Biochemist: What surface does this antibody Fv cover on ComFB, a competence protein from Paenibacillaceae? The target sequence, possibly a single domain, is: MVRNLMEEIVKQCLDEMMGAQESLKGCDVKTQDDIMAIALNSLPPKYVSSLQGEMFIKAQAQQMKPEVYRELSLAAEKVLNYSRKSEFQQPSE

The starting Fv is: VH: EVQLQQSGAELVRPGASVKLSCTASGFTFTNAFIHWVKQRPEQGLEWIGRIDPNDGHTEYDPSFQGKATITADTSSNTAYLELSSLTSEDTAVYYCTRSELLQPGYFDYWGQGTSVTVSS VL: DIQMTQSPASLSASVGETVTITCRASGNIRGALAWYQQKQGKSPQLLVYNANKLADGVPSRFSGSGSGTQYSLKINSLQPEDFGSYYCQHSYLTPPYTFGGGTKLEVK

This is the structural model for those sequences.
Amino acid sequence: MVRNLMEEIVKQCLDEMMGAQESLKGCDVKTQDDIMAIALNSLPPKYVSSLQGEMFIKAQAQQMKPEVYRELSLAAEKVLNYSRKSEFQQPSE
Amino acid sequence: EVQLQQSGAELVRPGASVKLSCTASGFTFTNAFIHWVKQRPEQGLEWIGRIDPNDGHTEYDPSFQGKATITADTSSNTAYLELSSLTSEDTAVYYCTRSELLQPGYFDYWGQGTSVTVSS
Amino acid sequence: DIQMTQSPASLSASVGETVTITCRASGNIRGALAWYQQKQGKSPQLLVYNANKLADGVPSRFSGSGSGTQYSLKINSLQPEDFGSYYCQHSYLTPPYTFGGGTKLEVK
Repeated sequence: MVRNLMEEIVKQCLDEMMGAQESLKGCDVKTQDDIMAIALNSLPPKYVSSLQGEMFIKAQAQQMKPEVYRELSLAAEKVLNYSRKSEFQQPSE
Repeated sequence: EVQLQQSGAELVRPGASVKLSCTASGFTFTNAFIHWVKQRPEQGLEWIGRIDPNDGHTEYDPSFQGKATITADTSSNTAYLELSSLTSEDTAVYYCTRSELLQPGYFDYWGQGTSVTVSS
Repeated sequence: DIQMTQSPASLSASVGETVTITCRASGNIRGALAWYQQKQGKSPQLLVYNANKLADGVPSRFSGSGSGTQYSLKINSLQPEDFGSYYCQHSYLTPPYTFGGGTKLEVK
């Protein structure tokens, strides 16, 4: 089955980012999904179709992390800034 | 051992430009953000801007737009701050500092500072 | 843009005393706050990040606290090397990452 291993790598790095930044604690699933979508669209996919391909890409995962961290940081800035603007523009409950 | 080594003191005339350097060692230069911070005599710290050395993208405090230009050279692991049209208000110590990619707003290592004096 | 208001601007204290410096943000920064120490003639050094986490090598007599818009740095049992200036700084959302006005801690 063909799948994109970058999704797993990005999710792992997102969890690291959420643990590293106090302001991101408690970030809901929708916000996490928006951050991941922006980051994944800015990163090259890593499609695999075999266990051998999977092990090859996973062996390179540490080298990929700086690029993933950068894209996640930039994505989080975009998503959280939009969430703040949307919150300010919404009527009170 | 992370180090940011800054260029030496500058004495310059008003209206001139100056370019300060900050050379990184002990970490992968493209795996961090580099920031510049201004400190005038008897004043606090002012964030000028940052660069992502990986692609050269910059962000600036609006008050430094048109005054400051930040660049980086990955072949020499060096970031630069250029200040144009110098006035006495630009007399300050300028620091380079870095942040990690996952914590982009915390400045964990600082250069020693470069003194710029604008005098006629 | 979030403004950081730091107080007091200056403080005199003796070795062995406990001091507290405060920082107020103009909006909720959700704990995205750092404290820096700058000794005279030296570069700033990170003391605290994420409001209450000590940077590597920082003595446990330093502690940060706070949430929302109100934050504090506490220094227990001042040592001679603790005199100097202290700055808070927010890292919330996007730049600019602004600093408080600073607190100069002087020996009494």

Structural biologist: A mostly helical surface, spanning E16 to S23 and P66 to R84. Numbering is sequential along each chain; H: and L: mark the antibody's heavy and light chains, and target residues have no prefix. All structures and binding changes here are computed, with no measurement to confirm them.

Biochemist: What does L:G31P, in CDR-L1, do?

Structural biologist: It ranks lower than the starting design, our baseline. The glycine only grazes E22, and with proline no reliable pose emerges. Proline may restrict a backbone that needs glycine's freedom.

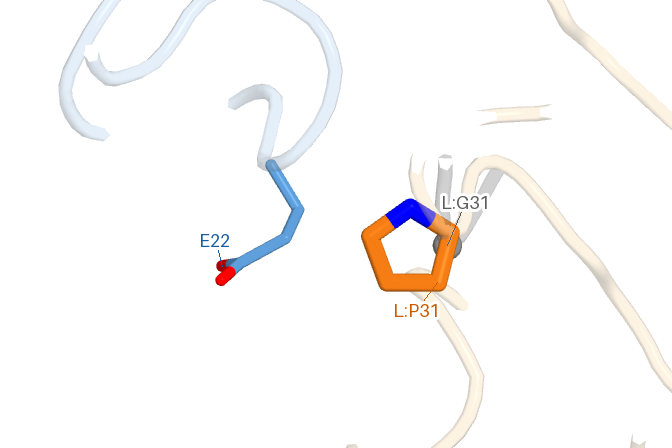
L:G31P near E22, with the old residue gray, the new one orange and the target blue, as in all the close-ups. These views use one predicted model apiece and draw its polar contacts as dashes; the text follows the consensus of the predictions, so the two can differ.

Biochemist: And H:L102S, in CDR-H3?

Structural biologist: Predicted binding is improved, and this becomes the baseline. Leucine lies against E16, M17 and Y69, with a backbone hydrogen bond to Q21. Serine keeps that bond and the Y69 contact, while H:P104 gains S73 and H:Q103 leaves A20. A smaller side chain perhaps lets the loop settle better.

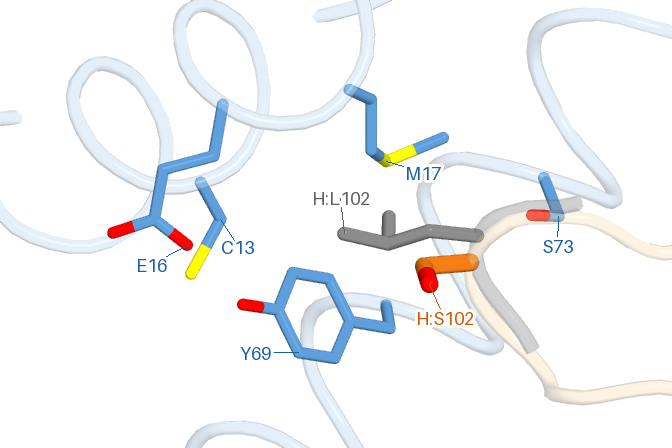
H:L102S with E16, M17, Y69 and S73.

Biochemist: What about H:N31Y, in CDR-H1?

Structural biologist: Predicted binding is unchanged, so asparagine stays. Both residues rest on P66, and the ring apparently adds nothing useful.

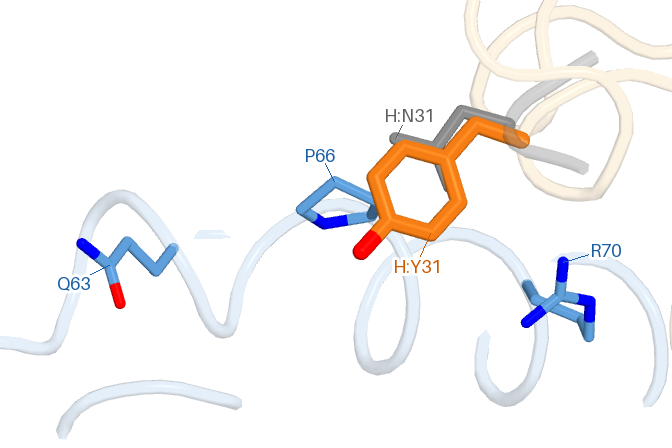
H:N31Y with Q63, P66 and R70.

Biochemist: How do H:T30D in CDR-H1 and L:R30Y in CDR-L1 fare together?

Structural biologist: The pair ranks lower. In the baseline, H:T30 makes a backbone hydrogen bond to R70 and L:R30 leans on S23. The variant has no dependable pose, and neither substitution can be singled out.

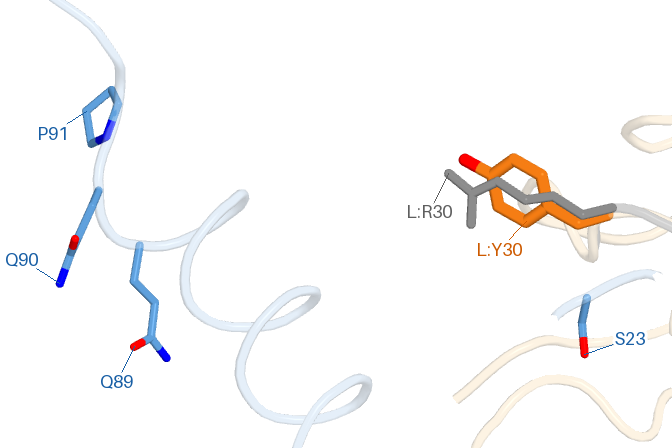
L:R30Y with S23, Q89, Q90 and P91.

Biochemist: And L:L93E with L:Y97F, both in CDR-L3?

Structural biologist: They rank about level with the baseline and are not kept. Leucine contacts L80 and R84; glutamate retains L80 and forms a salt bridge with R84. Either ring at L:97 only brushes E77, which L:P95 now contacts. The cost of stripping water from the charges may offset the bridge.

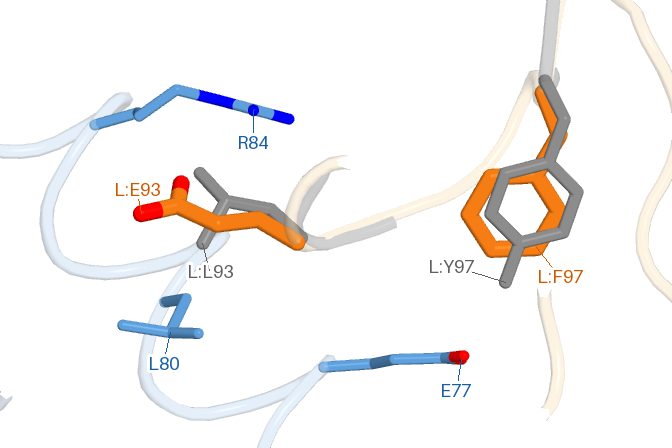
L:L93E and L:Y97F with E77, L80 and R84.

Biochemist: What does H:S102E do in CDR-H3?

Structural biologist: Predicted binding is weaker. Glutamate keeps Q21 and Y69 and reaches M17, but H:P104 loses S73. Leucine also reaches M17 without the H:P104 contact, which suggests that longer side chains hold the loop less favorably. Charge near E16 might hurt too.

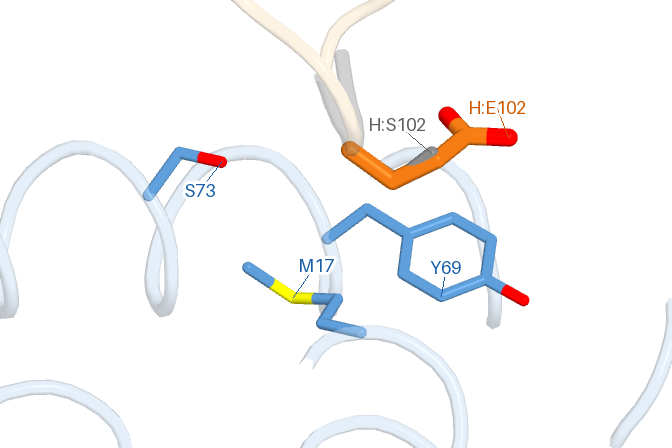
H:S102E with M17, Y69 and S73.

Biochemist: How about H:N54V, in CDR-H2?

Structural biologist: There is essentially no change in predicted binding, and the baseline stands. Valine sits against R70 as asparagine does. H:D55 gains a salt bridge to R70 while H:T30 loses its hydrogen bond there, possibly an even trade.

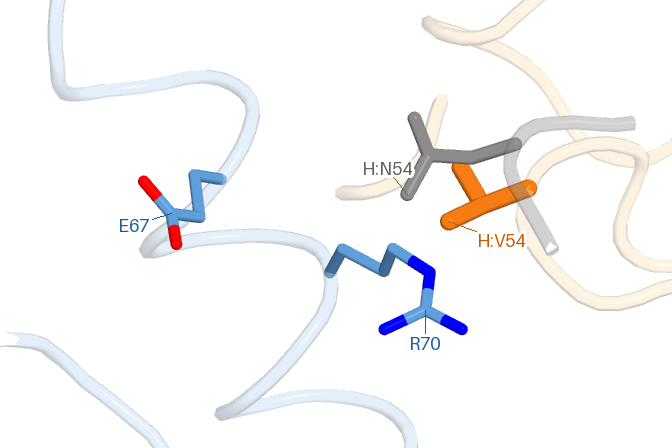
H:N54V with E67 and R70.

Biochemist: And a positive charge in CDR-L3, L:L93R?

Structural biologist: It ranks about the same, so leucine remains. Arginine keeps L80 but gives up R84, and H:P104 loses S73. Charge seems to matter little here in this pose, where leucine, glutamate and arginine all reach L80.

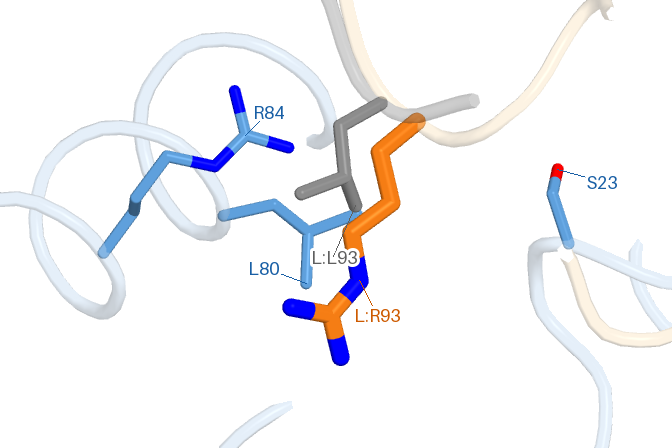
L:L93R with S23, L80 and R84.

Biochemist: What happens with H:N54Y in CDR-H2?

Structural biologist: Predicted binding is reduced. Tyrosine still contacts R70, and L:T94 gains a backbone hydrogen bond to R84, so the contacts don't explain the decline. Since valine is tolerated, bulk is a possible cause.

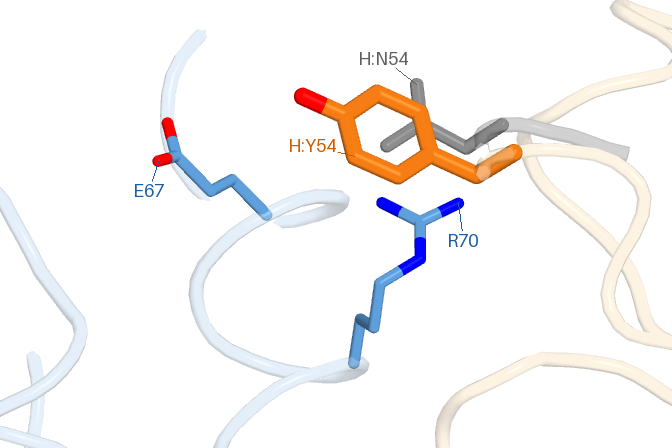
H:N54Y with E67 and R70.

Biochemist: And L:A32N, in CDR-L1?

Structural biologist: This variant ranks lower. Alanine scarcely meets S23, whereas asparagine hydrogen-bonds to it. However, L:R30 loses S23 and L:N50 loses its bond to the E22 backbone. The larger residue seems to displace its neighbors' contacts.

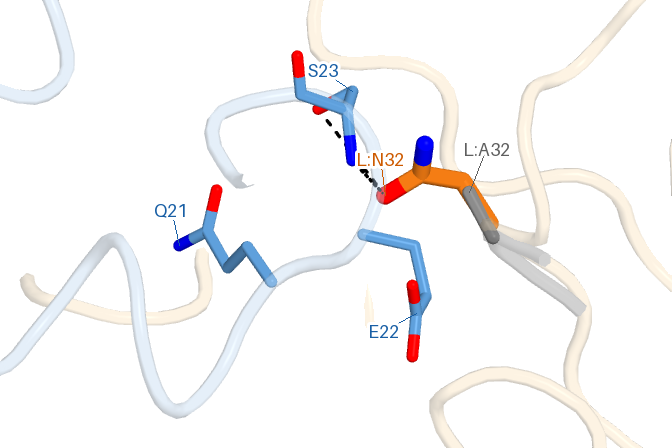
L:A32N with Q21, E22 and S23.

Biochemist: What about L:A32H at the same position?

Structural biologist: Predicted binding is far weaker. No trustworthy pose is found, so histidine's contacts are unknown. With the asparagine result, this suggests little room beside S23.

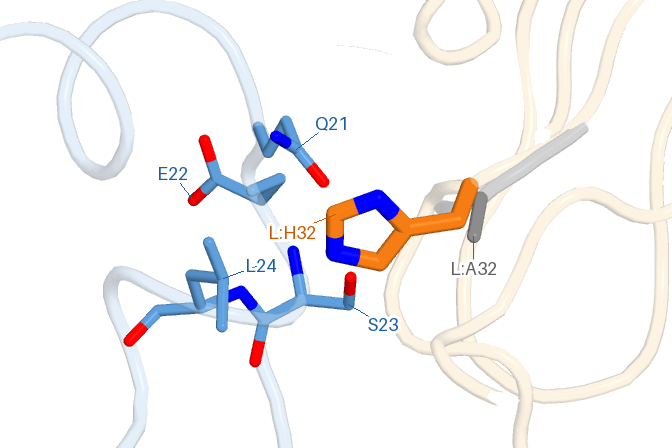
L:A32H overlaid on the baseline pose, with Q21, E22, S23 and L24.

Biochemist: How do H:F33W in CDR-H1 and H:D52Y in CDR-H2 do together?

Structural biologist: They rank higher, and both join the baseline. Phenylalanine hardly reaches L74, while tryptophan lies against R70. At H:52, aspartate's salt bridge with R70 gives way to tyrosine resting on P66.

The pose shifts: H:H57 gains R70, H:Q103 regains A20 and L:R30 reaches L80. Lost are the H:R50 salt bridge with E77, the H:T30 bond to R70 and the H:N31 contact with P66. Aromatic rings pair well with arginine and proline, which may outweigh those losses, but the credit cannot be divided between the substitutions.

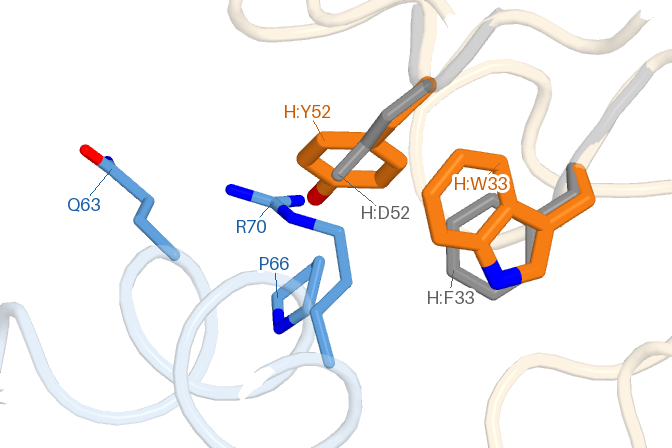
H:F33W and H:D52Y with Q63, P66 and R70, the old binder overlaid on the new pose.

Biochemist: And H:S102T, in CDR-H3?

Structural biologist: Predicted binding is stronger, and threonine is carried forward. It shares serine's backbone bond to Q21 and contact with Y69, so the contacts offer no explanation. Its methyl may fill a little space or steady the loop without the reach of leucine or glutamate.

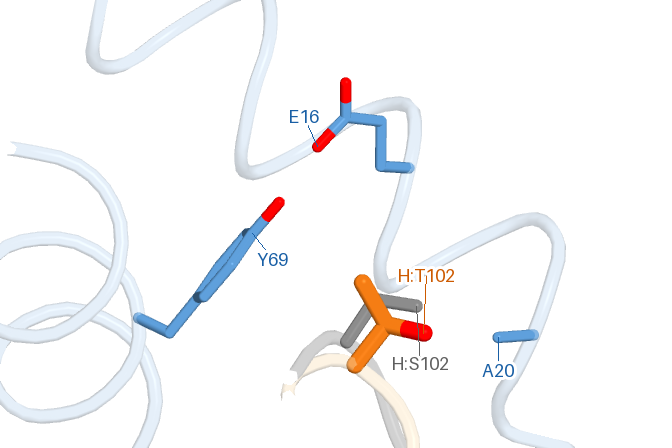
H:S102T with E16, A20 and Y69.

Biochemist: What about L:R30L with L:A32Y, in CDR-L1?

Structural biologist: The variant ranks far lower, with no credible pose. In the baseline, L:R30 lies against S23 and L80, bonds backbone to backbone with S23 and hydrogen-bonds to the L80 backbone. Leucine's side chain cannot hydrogen-bond, and tyrosine may crowd the spot where L:A32 skims S23. Either could contribute.

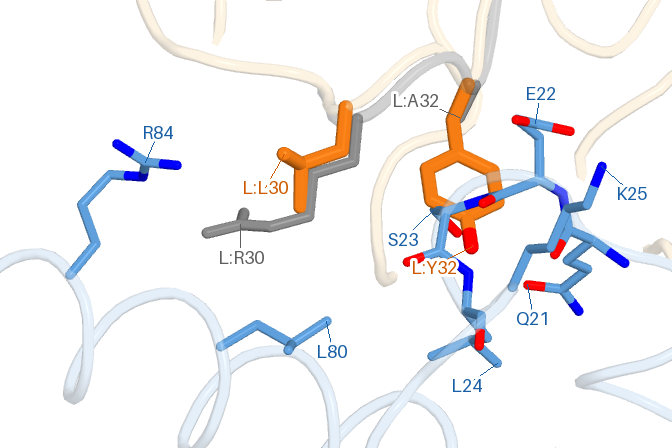
L:R30L and L:A32Y overlaid on the baseline pose, with Q21 to K25, L80 and R84.

Biochemist: And L:R30Y alone?

Structural biologist: Predicted binding is reduced. Tyrosine keeps the S23 interactions and rests on R84, removing arginine's like-charge pairing there. New hydrogen bonds also join H:Q103 to the A20 backbone and L:Y92 to R84. But the hold on L80 is gone, and that apparently matters more.

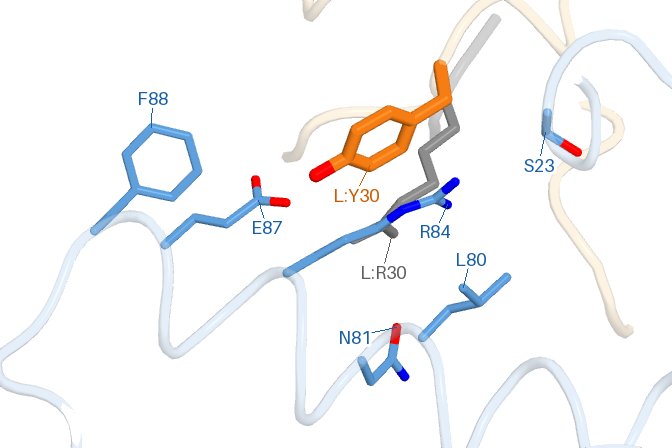
L:R30Y with S23, L80, N81 and R84.

Biochemist: What does L:L93Y do in CDR-L3?

Structural biologist: It ranks far lower. In the current baseline, leucine nestles against L24, A76 and E77. Tyrosine keeps L24 but trades the others for L80, and the pose shifts. H:Y52 moves from P66 to R70, L:R30 loses L80 and L:T94 loses S73, although H:N31 regains P66 and H:R50 its E77 salt bridge. The ring is probably too bulky for this site; glutamate and arginine are more flexible, and their results come from the earlier pose.

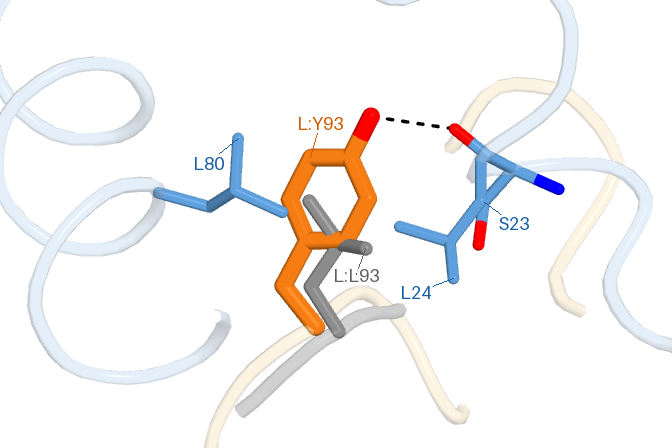
L:L93Y with S23, L24 and L80, the old binder overlaid on the new pose.

Biochemist: Which design comes out best overall?

Structural biologist: The one carrying H:F33W, H:D52Y and H:L102T relative to the start. It ranks far higher than the starting design, with a moderately confident predicted interface. Its sequence is: VH: EVQLQQSGAELVRPGASVKLSCTASGFTFTNAWIHWVKQRPEQGLEWIGRIYPNDGHTEYDPSFQGKATITADTSSNTAYLELSSLTSEDTAVYYCTRSELTQPGYFDYWGQGTSVTVSS VL: DIQMTQSPASLSASVGETVTITCRASGNIRGALAWYQQKQGKSPQLLVYNANKLADGVPSRFSGSGSGTQYSLKINSLQPEDFGSYYCQHSYLTPPYTFGGGTKLEVK

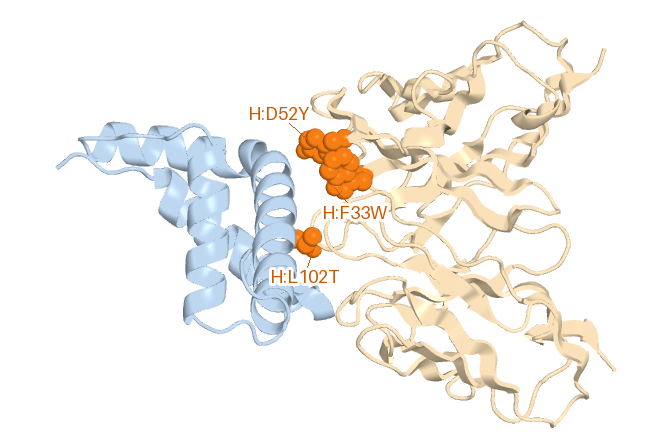
The final complex, target pale blue and binder pale orange, with side chains that differ from the start as orange spheres.

Biochemist: So what does this target want from a binder?

Structural biologist: The predictions favor aromatic residues around P66 and R70: H:Y52 on the proline, and H:W33 and H:H57 on the arginine, which also forms a salt bridge with H:D55. At H:102 they favor a small hydroxyl-bearing residue, preferably threonine, against Y69 with its backbone bonded to Q21. Beside it, H:L101 covers Y69 and H:Q103 covers A20.

In the light chain, they favor arginine at L:30, spanning S23 and L80, and leucine at L:93, against L24, A76 and E77. Polar residues complete the modelled interface, with L:N50 hydrogen-bonding to the backbone of A20 and E22, L:Y92 to N81 and L:T94 to E77.

They disfavor proline at L:31, larger replacements for L:A32, long side chains at H:102, and tyrosine at H:54, L:30 or L:93. An added salt bridge or hydrogen bond is no guarantee of stronger predicted binding, particularly when neighboring contacts are lost.